Scientist: A tryptophan on one strand of the target offers a binder both its ring and its backbone. The target is coenzyme PQQ synthesis protein D (PqqD) from Microbacterium, and the binder is a nanobody, numbered sequentially rather than by an antibody scheme.

Target: MSGYRISPHTAWIEASEHDGPDHVVWAAHLGSGAQFEFTDTGWLIWMLLSDGIGDARALATELARIHAELGAEASRSPFDESTVSAFLADLLADGLVVIDV

Starting nanobody: QVQLVESGGALVQPGGSLRLSCAASGFTYSTFVDSWYRQAPGKEREWVAAIQVRRPTPSYEDSVKGRFTISRDDARNTVYLQMNSLKPEDTAVYYCARWVPELRQLELYWGQGTQVTVSS

The predicted pose of the binder on its target:
């Protein structure tokens, strides 16, 4: 598996573009009508996916870099590869992403 | 009152073409996605095509890709579905649907549907 990309069956937008909160993505599965909200780390992962970074290791690396650039938010947040892989697997199970060959 | 009204459904022969229209009115929030769905007798409603306002490249269900084209006319607040090379399998009620972000959630609005029949 080389990675994931956002499914063409997924529509999404940043909530702040429609008078919603910052750091939130609203997504919908166009086939089922299911709705989803991703906040904070989930929002970051989604935005990185939308930029073309769909490999769990690459995502974890980029999340770690972003966290370091924000300085010591005094958080030892577990943005490791296994946590990212679990999130991506959930997105796949929900039909929001597909495997990118 | 928000309203979506489809028109243009007809009886057409295989290989023919048809253009569906969806006129929208009464919406106060910005459009997120305009889409078309269809439902054949005895089958579940299925997604056909969508166009996101902020991502203008349309998306299509595999069985219609290359034959159907979704588009928007912002001045008329109207969404179109151009259907070419029609097949009997395309026979269905076609629904226009609009996703609108309203306060902390996405709302989905539906039209009443227009019948497309592809038959000799």
């Amino acid at each position: 598996m080389s990675g994931y990309r956002i499914s063409p069956h997924t529509a999404w937008i940043e909530a702040s573009e429609h008078d919603g909160p910052d750091h939130v993505v609203w997504a919908a599965h166009l086939g089922s009508g299911a709705q989803f909200e991703f906040t904070d780390t989930g929002w970051l992962i989604w935005m990185l996916l939308s930029d073309g970074i769909g490999d769990a290791r690459a995502l974890a690396t980029e999340l770690a870099r972003i966290h370091a650039e924000l300085g010591a938010e005094a958080s030892r947040s577990p943005f490791d590869e296994s946590t990212v892989s679990a999130f991506l697997a959930d997105l796949l199970a929900d039909g929001l992403v597909v495997i990118d060959v | 009152q928000v309203q979506l009204v489809e028109s243009g459904g007809a009886l057409v022969q295989p290989g023919g073409s048809l253009r569906l229209s969806c006129a929208a009115s009464g919406f106060t929030y910005s459009t997120f996605v305009d889409s078309w769905y269809r439902q054949a007798p005895g089958k579940e409603r299925e997604w056909v095509a969508a166009i996101q306002v902020r991502r203008p490249t349309p998306s299509y269900e595999d069985s219609v890709k290359g034959r159907f084209t979704i588009s928007r006319d912002d001045a008329r607040n109207t969404v179109y579905l151009q259907m070419n090379s029609l097949k009997p399998e395309d026979t269905a009620v076609y629904y226009c649907a609009r996703w609108v972000p309203e306060l902390r959630q996405l709302e989905l609005y539906w039209g009443q549907g227009t019948q497309v029949t592809v038959s000799s």

Colleague: All structures here are computed, and each replacement's effect is inferred from the predicted interface, not measured. That tryptophan, target W12, initially meets binder F32 in CDR1 and R55 in CDR2. The framework lies against target L30, and CDR3 reaches target W26 and Q35.

Scientist: Binder T31, in CDR1, only grazes target H18. Would T to N at position 31 disrupt binding?

Colleague: No, it greatly enhances predicted binding and becomes the reference, the design that further replacements build on. N31 hydrogen-bonds to target E17 and rests against I13 and H18, while binder V33 takes over from F32 at target A11. The longer amide probably reaches a partner that threonine cannot.

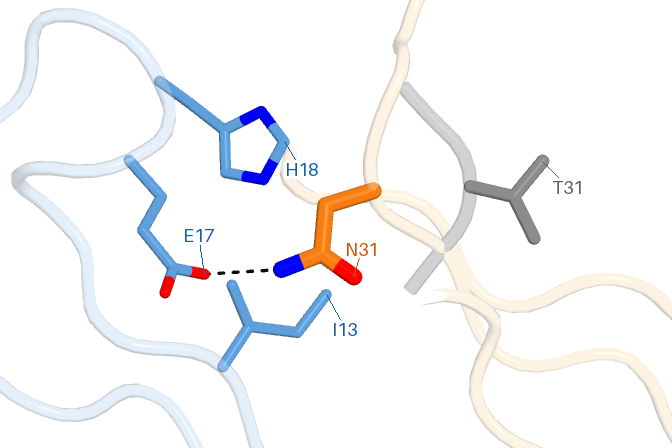
T to N at position 31 near target I13, E17 and H18, with the old binder overlaid on the new pose (old side chain gray, new orange, target blue). The close-ups each come from a single predicted structure, whose polar contacts are dashed; the text goes by what most predictions agree on, which may be fewer bonds.

Scientist: Binder N31 has those contacts, V33 meets target A11, and W99 covers target A28 and L30. With N to L at 31, V to D at 33 and W to S at 99, does the design bind less well?

Colleague: Yes, far less well in the prediction. No reliable pose emerges. Losing a large ring and putting charge in a nonpolar contact could both hurt, but their effects are inseparable here.

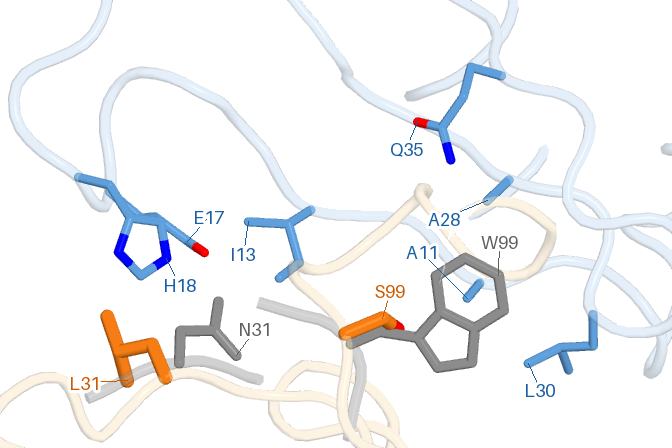
N to L at 31 and W to S at 99, overlaid on the earlier pose, with target A11, I13, E17, H18, A28, L30 and Q35.

Scientist: Take N to D at 31, R to I at 55, S to T at 59 and R to N at 104. The originals bond to target E17, W12, P8, and W26 plus E37, respectively. Is this a stronger or weaker candidate?

Colleague: Much weaker, the prediction suggests. D31 and I55 make no lasting contact, T59 loses the hydrogen bond, and N104 loses the salt bridge to target E37. The shift toward negative charge may suit this glutamate-bearing surface poorly.

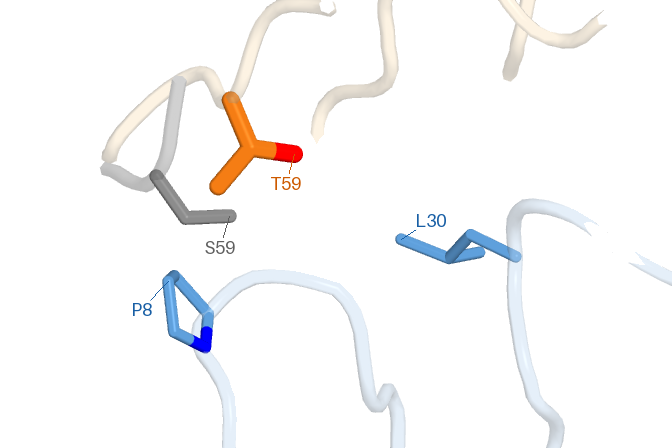
S to T at 59, with target P8 and L30.

Scientist: Binder V33 sits against target A11. Does V to A at 33 make binding tighter or looser?

Colleague: Much looser, as modelled. Alanine hardly reaches A11, binder F32 returns to that strand, and N31 loses target I13 and E17. Valine's bulk seems to hold CDR1 in position.

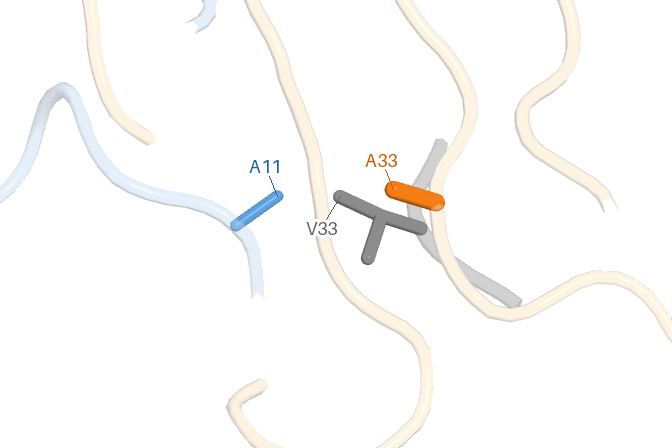
V to A at 33, with target A11.

Scientist: Binder Y29 just brushes target H18. Rank Y to L at 29 against the reference: which binds more strongly?

Colleague: Neither; their predictions look equivalent, and the reference stays. Leucine makes fuller contact with H18, which apparently adds little.

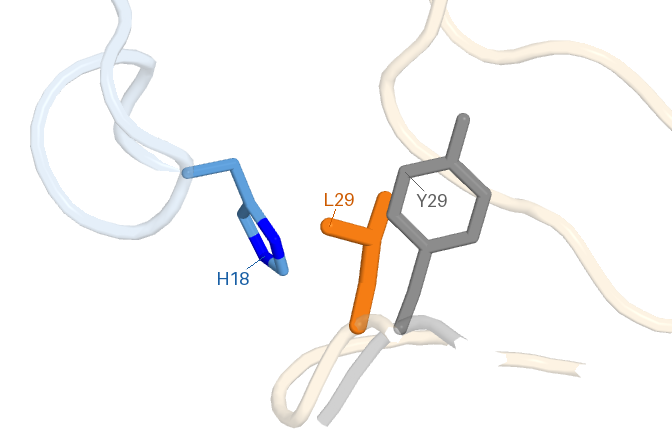
Y to L at 29, with target H18.

Scientist: Binder F32 grazes target I13, S59 bonds to target P8, and R104 holds target W26 and E37. How should F to L at 32, S to F at 59 and R to S at 104 rank?

Colleague: Far below the reference in predicted binding. L32 meets target A11 and I13, and F59 meets P8 and H9, but S104 scarcely reaches its partners and binder N31 loses target E17. The added nonpolar contact probably cannot repay the lost polar bonds.

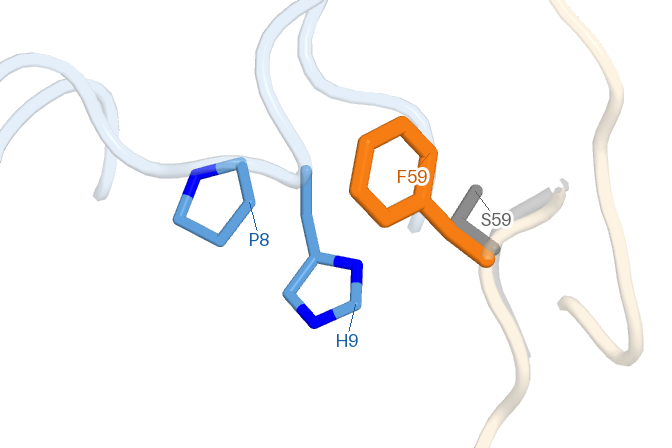
S to F at 59 near target P8 and H9, with the old binder overlaid on the new pose.

Scientist: Binder Q52 bonds to target W12's backbone, R54 pairs with target E17, and P101 nestles among target I13, H18 and W26. Would Q to W at 52, R to N at 54 and P to L at 101 disrupt binding?

Colleague: Yes, predicted binding is severely disrupted. There is no dependable pose to inspect, though the larger residues at 52 and 101 might crowd the interface.

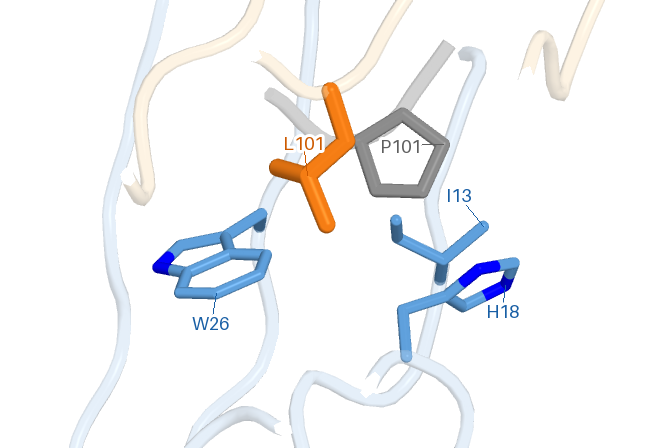
P to L at 101, with target I13, H18 and W26.

Scientist: Consider Y to S at 29, Q to N at 52 and Q to R at 105. The originals graze target H18, bond to W12 and lean on Q35, respectively. Does this bind less well?

Colleague: No, it is predicted to bind better, and all three enter the reference. S29 hydrogen-bonds to H18, while N52 and R105 preserve the earlier contacts. Binder R54 loses its salt bridge and R104 its backbone bond, so the contacts do not clearly explain the gain.

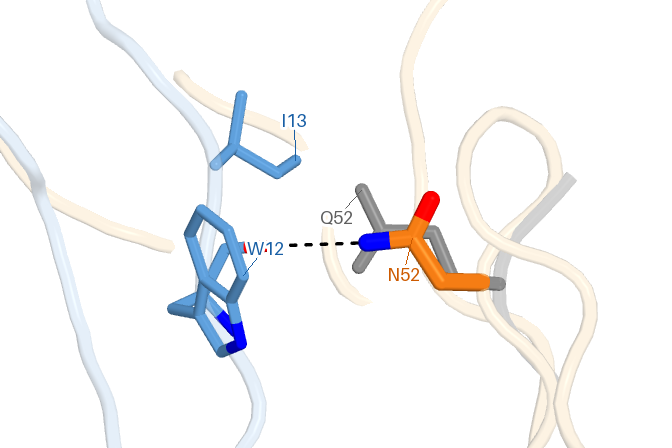
Q to N at 52, with target W12 and I13.

Scientist: Binder S29 and N52 now bond to target H18 and W12, R54 skims target E17, and L103 has no stable partner. Would S to Y at 29, N to D at 52, R to V at 54 and L to G at 103 make a stronger or weaker candidate?

Colleague: Far weaker, by prediction. Y29 and D52 lose those hydrogen bonds, V54 is out of contact, and G103 grazes target W26. Aspartate lacks the amide's hydrogen-bond donor, one plausible cause.

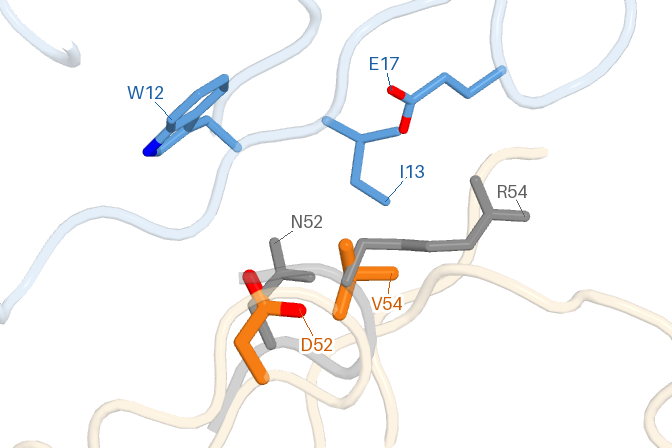
N to D at 52 and R to V at 54, with target W12, I13 and E17.

Scientist: Binder N31 meets target I13 and E17, and R55 meets target W12 and E14. Binder L106 sits among target A11, I13, W26, A27 and A28, its backbone bonded to Q35. Is binding tighter or looser with N to S at 31, R to G at 55 and L to V at 106?

Colleague: Much looser is the expectation, with no trustworthy pose. All three residues shrink and may fall short of their partners.

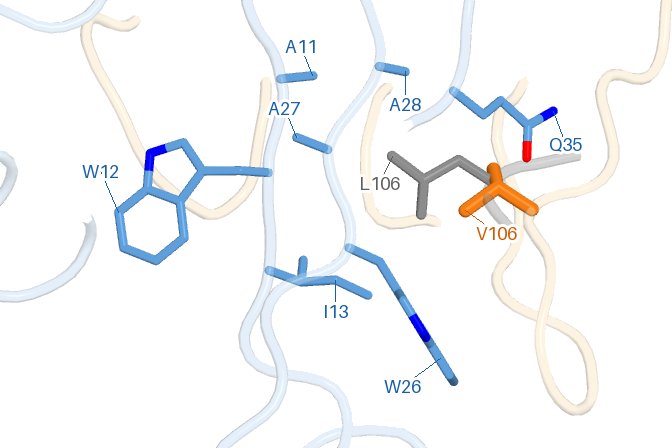
L to V at 106, with target A11, W12, I13, W26, A27, A28 and Q35.

Scientist: Binder N52 bonds to target W12 and R105 rests on target Q35, while P56 and P58 lack steady partners. Which binds more strongly, the reference or a design with N to S at 52, P to G at 56, P to T at 58 and R to G at 105?

Colleague: The reference, as computed. None of the new CDR2 residues holds the target, and G105 only skims target W26 and Q35. Binder L106 also loses target A11 and A28, suggesting that both loops sit less snugly.

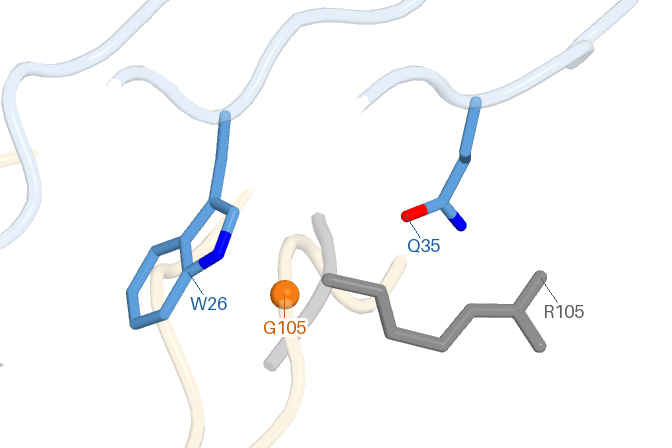
R to G at 105, with target W26 and Q35.

Scientist: Binder A50 touches target L30, R54 grazes E17, R104 lies on W26, and L106 fills its nonpolar patch. Where do A to V at 50, R to K at both 54 and 104, and L to I at 106 rank together?

Colleague: Far below the reference in modelled binding, without a reliable pose. These replacements look conservative, but branching next to the backbone at 50 or 106 may fit badly.

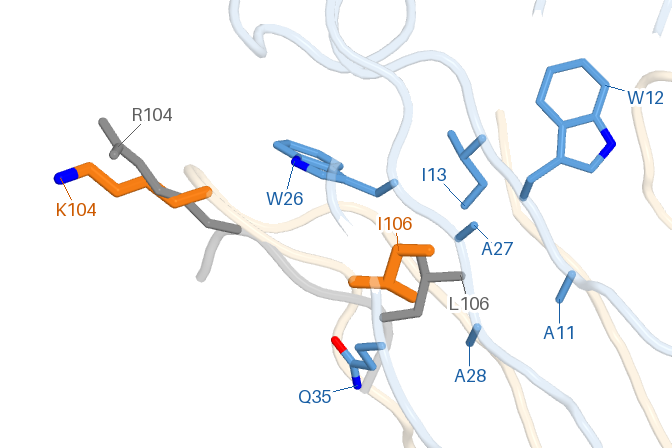
L to I at 106 and R to K at 104, with target residues including A11, I13, W26 and Q35.

Scientist: Binder R54 brushes target E17, while V53, P56 and L103 make no lasting contact. Would V to A at 53, R to V at 54, P to G at 56 and L to N at 103 disrupt binding?

Colleague: No, predicted binding improves, and this becomes the reference. None of the four steadily touches the target, but binder R55 regains a hydrogen bond to target W12's backbone, and R104 its backbone bond to target W26. The benefit may come indirectly, through loop shape.

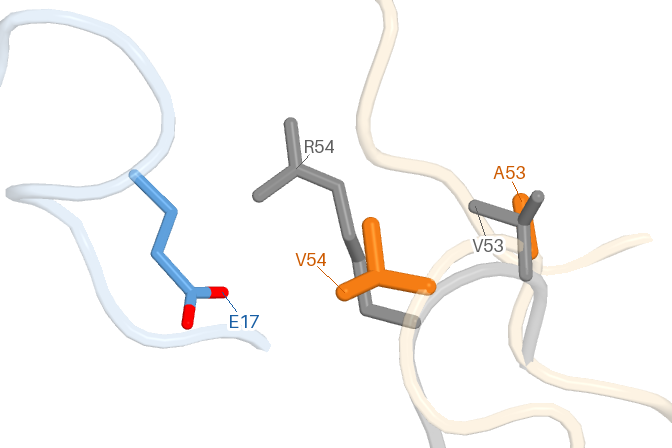
R to V at 54 and V to A at 53, with target E17.

Scientist: Binder R55 both lies against target W12 and bonds to it. Does R to D at 55 bind less well?

Colleague: Yes, far less well, the prediction says. Aspartate keeps no stable contact. It probably lacks the reach and donor groups that let arginine engage W12 in both ways.

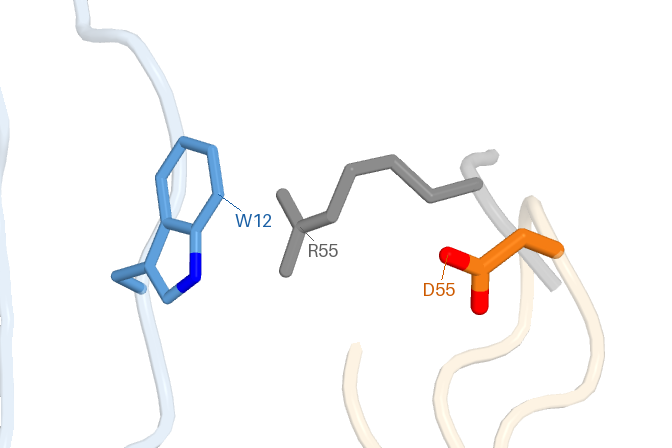
R to D at 55, with target W12.

Scientist: Binder S59 bonds to target P8, R104 to target W26 and E37, and R105 touches target Q35. Do S to E at 59, R to Q at 104 and R to K at 105 give a stronger or weaker candidate?

Colleague: Weaker, it seems from the prediction. The new residues still touch P8, W26 and Q35, but the P8 hydrogen bond and E37 salt bridge disappear. Either loss could be responsible.

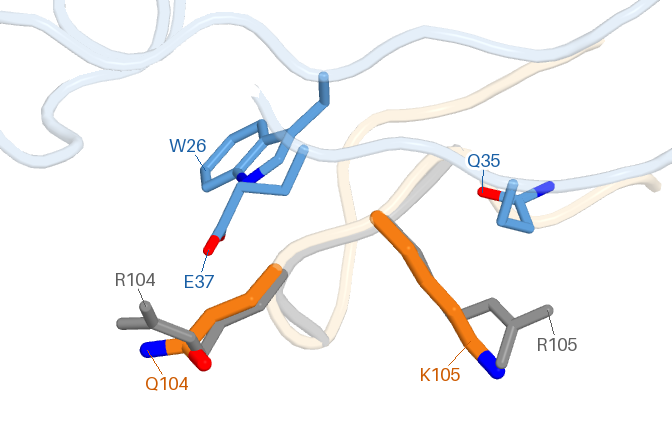
R to Q at 104 and R to K at 105, with target W26, Q35 and E37.

Scientist: Binder S29 bonds to target H18, N31 engages target I13 and E17, and A53 has no steady partner. Is binding tighter or looser with S to Y at 29, N to T at 31 and A to P at 53?

Colleague: Looser, as modelled. Y29 and P53 make no lasting contact, and T31 keeps I13 but loses E17. That may matter, as may binder R55 losing its bond to target W12.

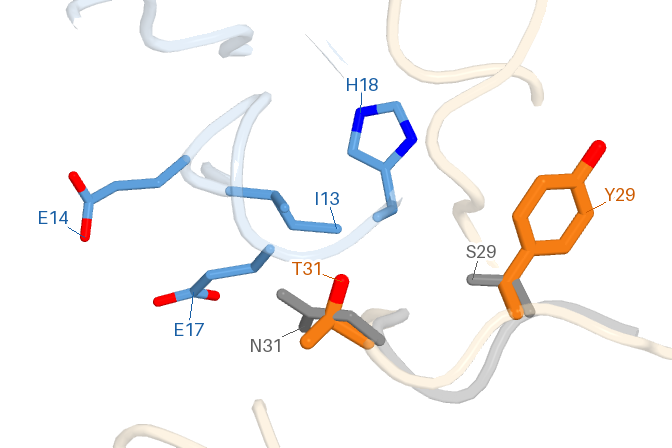
N to T at 31 and S to Y at 29, with target I13, E14, E17 and H18.

Scientist: Take S to Y at 29 alone, replacing the serine bonded to target H18. Which binds more strongly, this or the reference?

Colleague: Neither; they are predicted to be about equal, so serine stays. Tyrosine rests against H18 instead. The hydrogen bond seems dispensable, which points to the accompanying replacements in the earlier designs that changed this position in combination.

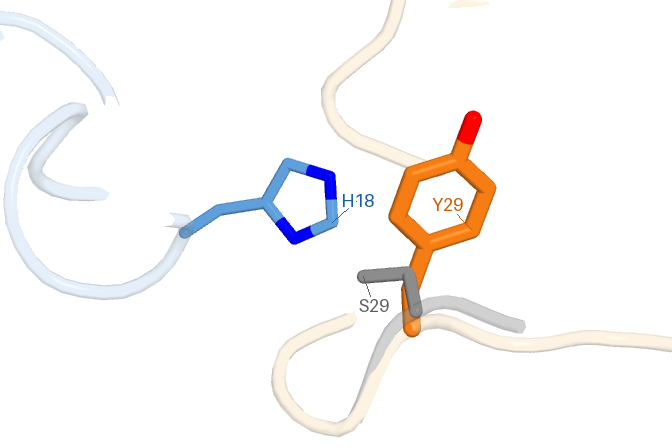
S to Y at 29, with target H18.

Scientist: Binder N31 meets target I13 and E17, P101 meets target I13, H18 and W26, and R105 meets target Q35. How should N to T at 31, P to V at 101 and R to K at 105 rank?

Colleague: Far below the reference in expected binding. T31 only grazes H18, V101 loses I13, and K105 hardly reaches Q35. Binder R55 and R104 also lose their polar bonds. Proline may help shape CDR3, though its effect is not isolated.

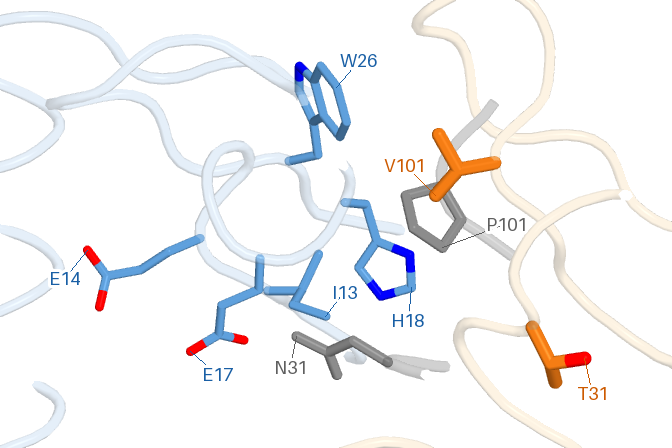
P to V at 101 and N to T at 31, with target I13, E14, E17, H18 and W26.

Scientist: Which design is best overall?

Colleague: The current reference, carrying S29, N31, N52, A53, V54, G56, N103 and R105. Its interface is confidently modelled, and its predicted binding is far better than the starting nanobody's.

Final nanobody: QVQLVESGGALVQPGGSLRLSCAASGFTSSNFVDSWYRQAPGKEREWVAAINAVRGTPSYEDSVKGRFTISRDDARNTVYLQMNSLKPEDTAVYYCARWVPENRRLELYWGQGTQVTVSS

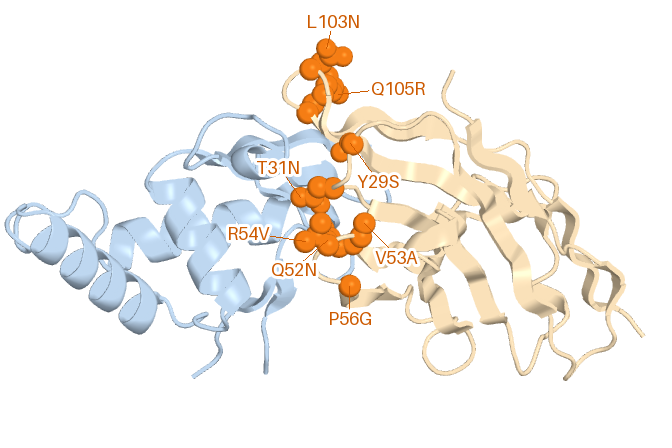
The final complex, target pale blue and binder pale orange, with side chains that differ from the start as orange spheres.

Scientist: What does this target want from a binder?

Colleague: The predictions most clearly favor three binder residues, each supported by a single replacement: asparagine at 31 for target E17 and I13, valine's nonpolar bulk at 33 for target A11, and arginine at 55 for target W12.

Combined replacements suggest, less firmly, an amide at 52 and serine at 59 for the target's backbone, and arginine at 104 for target W26 and E37. They also favor keeping binder A50, W99, P101 and L106 against the nonpolar surface around target I13, W26, A28 and L30. Framework Y37 and W47 meet L30 too, but remain untested.

Binder position 29 accepts serine, tyrosine or leucine, and loop positions with little direct contact offer room for gains. The predictions favor avoiding alanine at 33 and aspartate at 55 and, more tentatively, acidic residues at 31 or 52 and reshaped side chains in the nonpolar center, however conservative they look.